Redesigning a nanobody against ribosomal protein eL22B

The target was large ribosomal subunit protein eL22B from Dictyostelium discoideum.

Target sequence: MPNVQKTVVKKSHKFVIDCTAPAGKIVDVAAFEKYLHDRIKVDNKVSNLGSNVVISKDKSKIIINTTIPFSKRYLKYLTKKFLKFKQIRDFLRVVATTKNTYELRYFNIGDSESQE

Starting nanobody, numbered sequentially along the chain: QVQLQESGGGLVQAGGSLRLSCTTSGRTSILAILSWFRQAPGEEREFVGAIFLGVDLLYYADSVKGRFTISRDNAKNTFYLQMNSLKTEDTAVYYCAARPKGGTSSNGRYAYWGQGTQVTVSS

The predicted pose of the binder on its target:
């Protein structure tokens, strides 16, 4: 039976990085999940990651659940760094689709006059 | 900075095969994607297929899947379009095109184009 102590209601935040398009082709979603786990810093400290930031995978989507304030822009930064580390940055855009979601999309390779 | 030259076009009977070549020269290390396009008279230019350089990813238009294959010979700076089971509707001028590296800062354009090579498929 867990100890019932004073309860601090923490607001949780959910972020999604949707890798559906490149998963199983040029993005190894498990490697990306591990990269985020290893590289995310909370207050420049690792100690808050394991309890305050939980990274999981649902098929080709990476789910980041936090109980602390957390920057969506920081996730975009780390995502772009991962793509550069794997030398696939030139093939994928990191697109904000909702308030809490990024999607990895291929650049439009079929358009002979490109549109961004 | 980069020049592209197609070759290998010609006349071929329906059901036949033909291999197109695209020779790249100049600063080819700046390229991220090589693609084939085609254009029949009076029609819009149509994407055929692409290779993502630096990774082994190929991408084909639905109209050519299973019949066309893209490959490369890095020693010759050449990439190929192998066209099998050709149909009269494959008749077009075929272009190779290249998109440079640049990621988020690029305009995302195919900046380099060849002059085209004619493919004619007779019935």
């Amino acid at each position: 039976m867990p100890n019932v102590q004073k309860t601090v209601v923490k607001k949780s935040h959910k972020f999604v990085i949707d890798c559906t398009a490149p998963a199983g082709k040029i993005v190894d979603v498990a490697a990306f999940e591990k990269y985020l786990h290893d590289r995310i810093k909370v207050d420049n400290k690792v100690s808050n990651l394991g309890s305050n930031v939980v990274i999981s995978k649902d098929k080709s989507k990476i789910i980041i659940n936090t109980t602390i304030p957390f920057s969506k822009r920081y996730l975009k930064y780390l995502t772009k760094k991962f793509l550069k580390f794997k030398q696939i940055r030139d093939f994928l855009r990191v697109v904000a689709t909702t308030k809490n979601t990024y999607e990895l999309r291929y650049f439009n390779i079929g358009d002979s006059e490109s549109q961004e | 900075q980069v020049q592209l030259q197609e070759s290998g076009g010609g006349l071929v009977q329906a059901g036949g095969s033909l291999r197109l070549s695209c020779t790249t020269s100049g600063r080819t290390s700046i390229l991220a994607i090589l693609s084939w396009f085609r254009q029949a008279p009076g029609e819009e230019r149509e994407f055929v297929g692409a290779i993502f350089l630096g990774v082994d990813l190929l991408y084909y238009a639905d109209s050519v899947k299973g019949r066309f294959t893209i490959s490369r010979d890095n020693a010759k700076n050449t990439f190929y379009l192998q066209m099998n089971s050709l149909k009269t509707e494959d008749t077009a001028v075929y272009y190779c095109a290249a998109r440079p590296k640049g990621g988020t800062s690029s305009n995302g354009r195919y900046a380099y184009w060849g002059q085209g090579t004619q493919v004619t498929v007779s019935s």

Every effect described here rests on how a structure prediction model scored the interface, so structures and outcomes alike were computed, not measured.

1. The first design put L53Y/K101R/R109N into CDR2 and CDR3 of the starting nanobody, which had no reliable placement on the target. Predicted binding was slightly weaker, and the starting sequence remained the template, the best design so far. The variant's placement was also uncertain, leaving the dip unexplained.

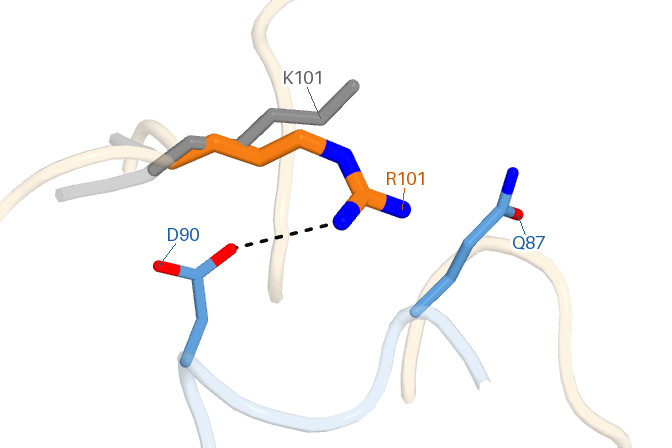
K101R is shown with target Q87 and D90, with the old side chain gray, the new one orange and target residues blue. Throughout, dashed lines are the polar contacts of just the one model drawn; a bond that most other predictions lack is treated as absent in the text.

2. L58T exchanged a CDR2 leucine, whose contacts were unknown, for a smaller, polar threonine. Predicted binding was about the same, and the template stayed. The model still could not settle on a pose.

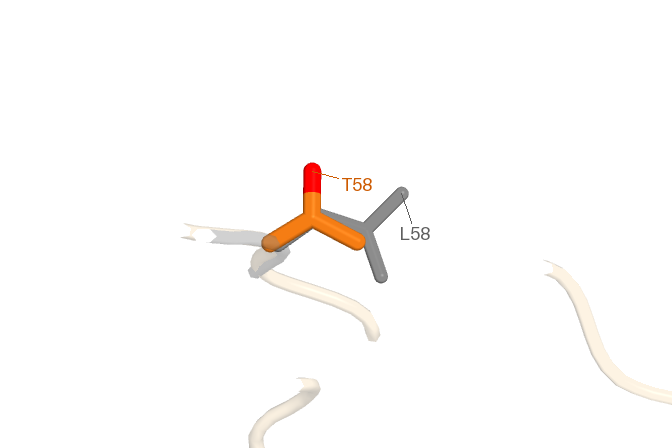
L58T is shown, with no target residue close enough to draw.

3. G103R put a long, positive side chain in place of a CDR3 glycine with no established contacts. The design was level with the template by the score and was set aside. The arginine lay against target F107 but also near target R89, so charge repulsion may have offset the packing.

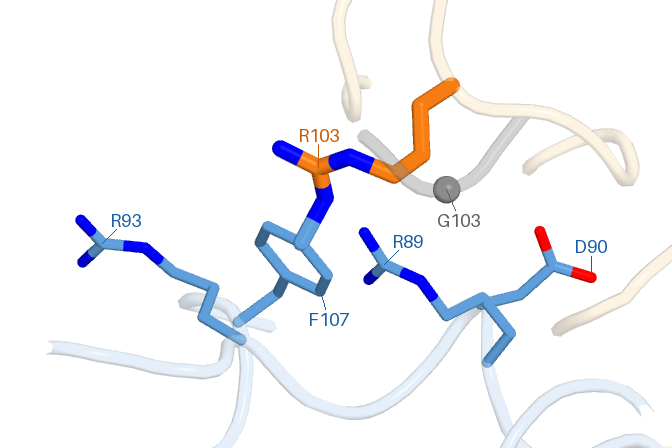
G103R is shown with target R89, D90, R93 and F107.

4. L57M/G108S/Y110M changed one CDR2 and two CDR3 residues, none with known partners. There was no appreciable predicted gain or loss, and nothing was kept. The pose remained too uncertain to interpret.

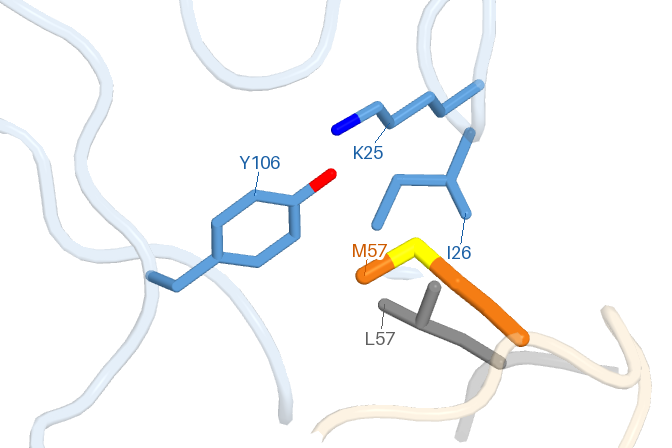
L57M is shown with target K25, I26 and Y106.

5. R109S removed a positive charge from CDR3, again at a position with undefined contacts. Predicted binding hardly moved, so the template was retained. No dependable pose emerged with serine either.

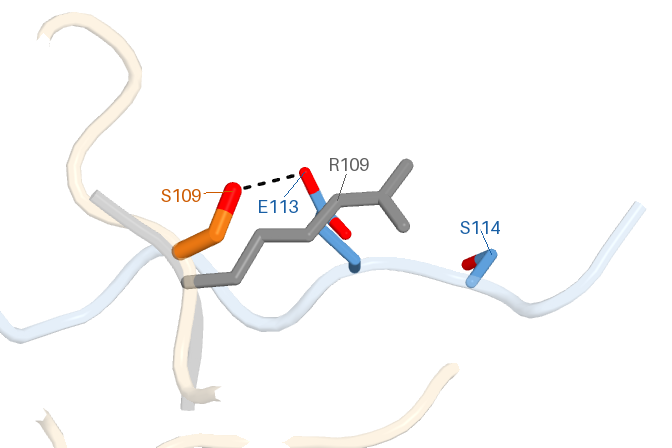
R109S is shown with target E113 and S114.

6. G54S added a small hydroxyl-bearing side chain to a CDR2 glycine with no assignable contacts. Predicted binding was stronger, and this design became the template. The nanobody now had a defined pose, with its S54 hydrogen bonded to the backbone of target Q87. This lone replacement accounted for the gain, perhaps through that bond and by making the loop less flexible.

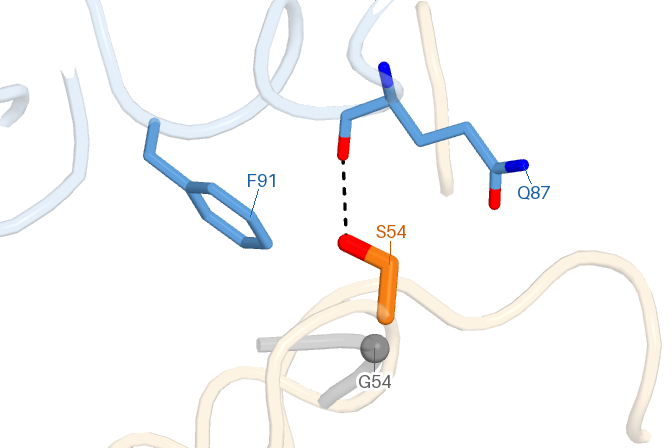
G54S is shown with target Q87 and F91.

7. Next came A50I/R99M/R109F. In the template, A50 grazed target I109, R99 hydrogen bonded to the backbone of target N108, and the nanobody's R109 had no consistent partner. A large predicted loss followed, and the design was dropped. It no longer had a reliable pose. Methionine cannot reproduce arginine's side-chain hydrogen bonds, and isoleucine may have crowded position 50, but neither replacement was tested alone.

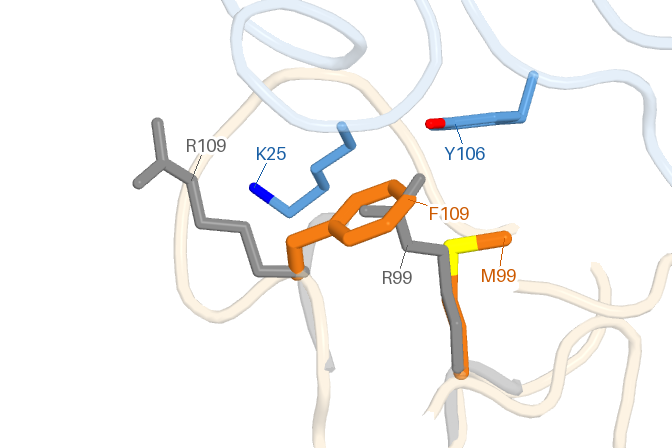
R109F and R99M are shown with target K25 and Y106.

8. A32I/F52Y/R109H altered the nanobody's unengaged R109 and two packing residues: A32 rested on target D90, and F52 on target F91, Y106 and I109. The combination was predicted to weaken binding and was not kept. Its placement became uncertain. Extra bulk at 32, or a hydroxyl pushed into the hydrophobic patch around 52, could have spoiled the fit.

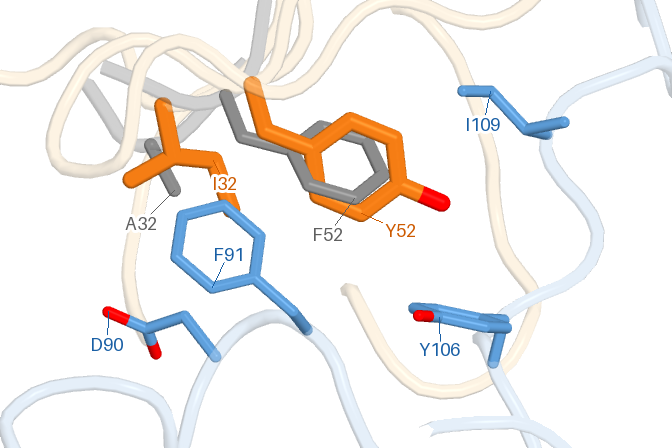
F52Y and A32I are shown with target D90, F91, Y106 and I109.

9. F52L/L57V/K101R/G102R reached across two loops. In CDR2, F52 occupied the hydrophobic patch and L57 brushed target I26; in CDR3, K101 lay against target D90 and the G102 backbone hydrogen bonded to it. Predicted binding was much weaker, leaving the template unchanged. Without a trustworthy new pose, the contacts could not show which replacement was responsible.

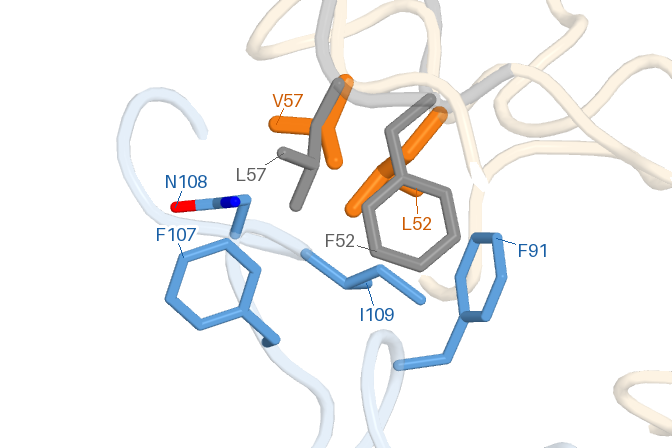
F52L and L57V are shown with target F91, F107, N108 and I109.

10. F52W/Y59G/G102R/R109H enlarged the nanobody's F52, removed the Y59 ring that leaned on target I109, replaced the glycine bonded to target D90 and changed the free R109. This design was inferior by the score and was discarded. The model could not place it with confidence. Disturbed packing around target I109 was one plausible cause, and arginine at nanobody position 102, shared with the previous design, was another.

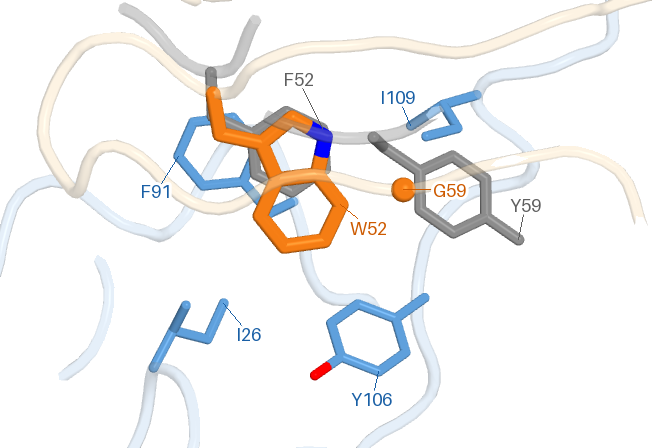
F52W and Y59G are shown with target I26, F91, Y106 and I109.

11. L53W/L57Y/Y59T redistributed the aromatic rings of CDR2, where L53 and L57 only skimmed target F91 and I26, respectively, and Y59 rested on target I109. Predicted binding was essentially unchanged, and the template stayed. In a shifted pose, Y57 packed against target K25 and I26, W53 still only skimmed target F91, and the nanobody's R109 formed a salt bridge with target E113. However, target I109 lost its contact with framework F47 and was scarcely reached by T59, so gains and losses may have cancelled.

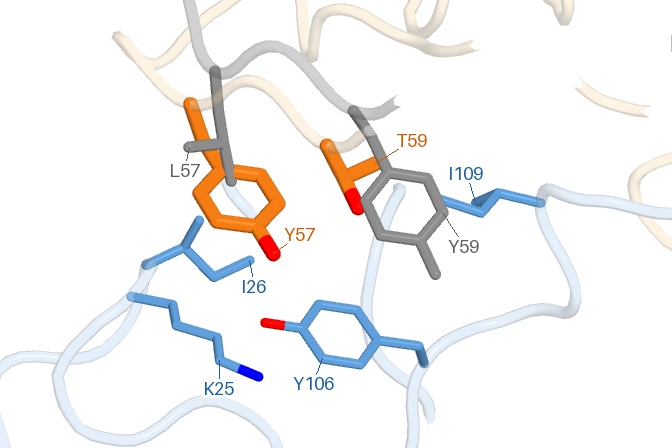
L57Y and Y59T are shown with target K25, I26, Y106 and I109.

12. S54Q/R99S/Y110H replaced residues that hydrogen bonded to the target backbone at Q87, N108 and I109, respectively; Y110 also packed against target I109. The design was far inferior by the score and went no further. No clear pose survived. All three new side chains can form hydrogen bonds, which suggests that reach and geometry mattered at one or more of these sites.

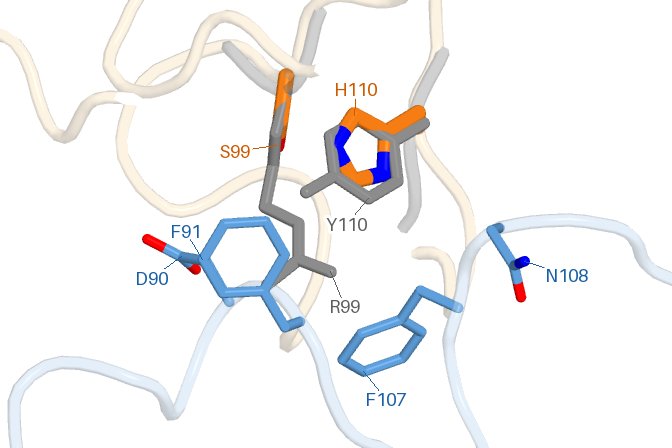
Y110H and R99S are shown with target D90, F91, F107 and N108.

13. G102L/N107P/G108P brought a leucine and two prolines into CDR3. G102 had bonded to target D90 through its backbone, while N107 and G108 had no lasting contacts. The result was a predicted gain and a new template. The pose shifted, and L102 kept the backbone bond while packing against target R89, D90 and F107. The prolines made no steady contacts but may have stiffened the loop, so added packing, rigidity or both could have helped.

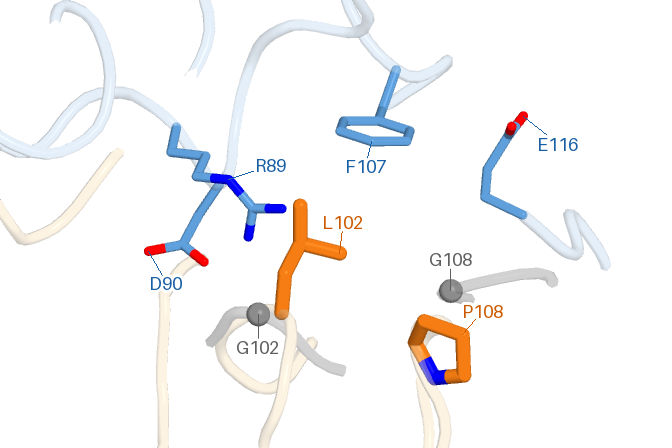
G102L and G108P are shown with target R89, D90, F107 and E116.

14. L58T was tried on this template, where L58 made no regular contact with the target. The two were comparable by the score, and the replacement was not adopted. T58 found no partner either. Elsewhere, contacts were traded: nanobody L57 gained target K25, for example, while L102 lost target F107.

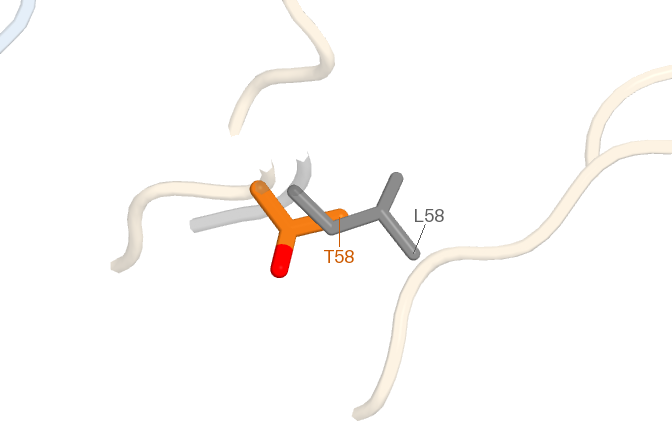
L58T is shown, with no target residue within drawing distance.

15. The next design carried F52L/L57V/L58T/K101R. Beforehand, F52 touched target F91, Y106 and I109, L57 grazed target I26, L58 was free, and K101 lay on target D90. Predicted binding was much stronger, making this the template. L52 now packed against target I26, F91 and I109, and V57 against target K25 and I26. The T58 backbone hydrogen bonded to target K25, while R101 stayed on target D90. Smaller side chains may have let CDR2 settle closer to the target. Three of these replacements had also appeared in design 9, so that loss probably reflected G102R or the different surrounding sequence.

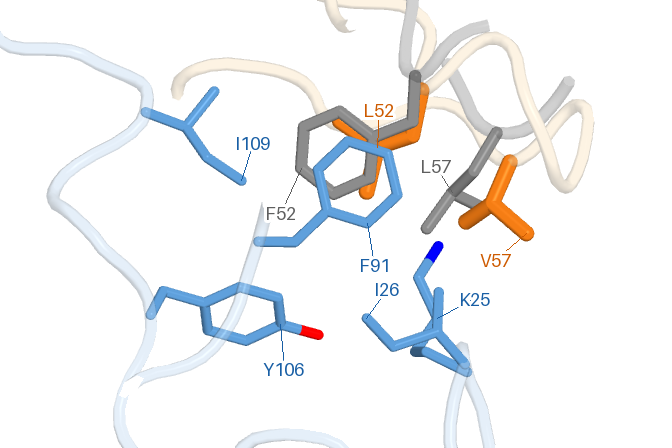
F52L and L57V are shown with target K25, I26, F91, Y106 and I109.

16. T104Y/S106P/A111Q changed three CDR3 residues that lacked persistent target contacts. It gave a slight predicted gain and was carried forward as the template. The new residues had no stable partners either, so contacts did not explain the gain, though an effect on loop shape was possible.

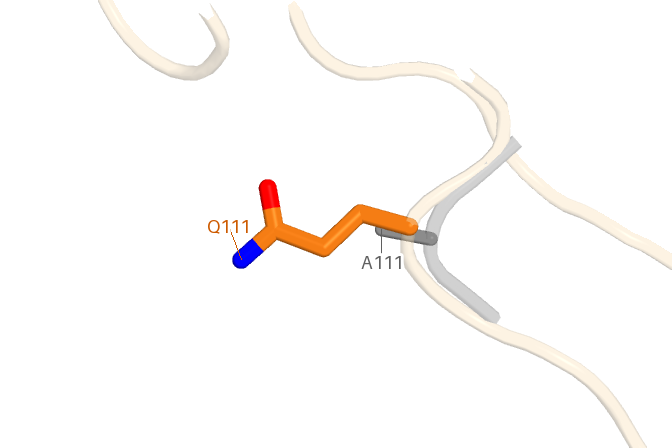
A111Q is shown, with no target residue near enough to include.

17. V57T/L102R/G103R/P107N made four nanobody positions more polar. V57 had rested on target I26 and L102 on target R89, D90 and F107, while G103 and P107 were unengaged. The replacements were predicted to weaken binding, and the template stood. Yet T57 and R102 preserved the packing, R102 added hydrogen bonds to the backbone of target R89 and L92, and R101 gained a salt bridge with target D90. R103 and N107 made only glancing contacts. The cost may have come from placing R102 near the positive target R89, loosening CDR3, or losing the contact between Y110 and target D111.

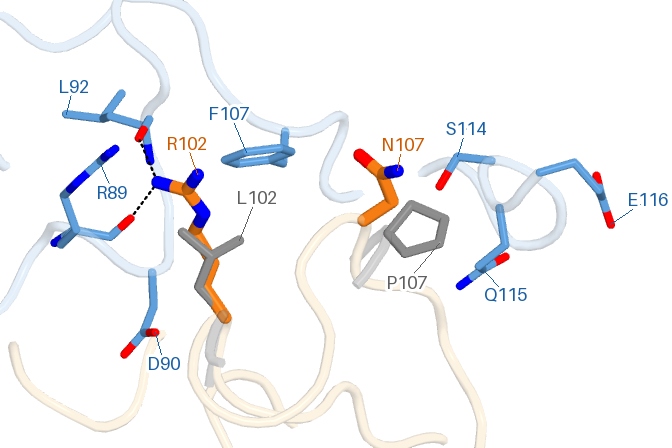
L102R and P107N are shown with target R89, D90, L92, F107, S114, Q115 and E116.

The best overall was design 16, which combined F52L/G54S/L57V/L58T in CDR2 with K101R/G102L/T104Y/S106P/N107P/G108P/A111Q in CDR3. Its predicted binding was far stronger than that of the starting nanobody, and its interface was modelled with confidence.

Final sequence: QVQLQESGGGLVQAGGSLRLSCTTSGRTSILAILSWFRQAPGEEREFVGAILLSVDVTYYADSVKGRFTISRDNAKNTFYLQMNSLKTEDTAVYYCAARPRLGYSPPPRYQYWGQGTQVTVSS

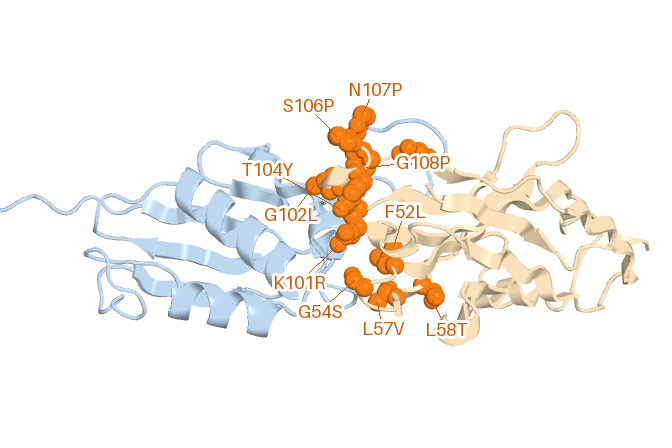
The final complex is shown with the target pale blue, the nanobody pale orange and side chains that differ from the start as orange spheres.

Against this target, the predictions favored hydrophobic cover for I26, F91 and I109. The nanobody supplied it with aliphatic I33, L52 and V57 and aromatic F47, Y59 and Y110, while framework F37 and W113 covered the target's G110 to S112 stretch. They also favored hydrogen bonds to the target backbone: a small serine at 54 for Q87, a long arginine at 99 for N108, and tyrosine at 110 for I109. Of the improvements, only serine at 54 was isolated by a single replacement.

Around target R89, D90 and F107, the preferred nanobody had a small A32, a long R101, a hydrophobic L102 and a proline-rich CDR3 whose P108 ultimately lay against target F107. The predictions disfavored combinations that enlarged position 52, replaced R99 or put arginine at 102, although each was tested only alongside other changes. Extra hydrogen bonds and salt bridges did not guarantee a predicted gain.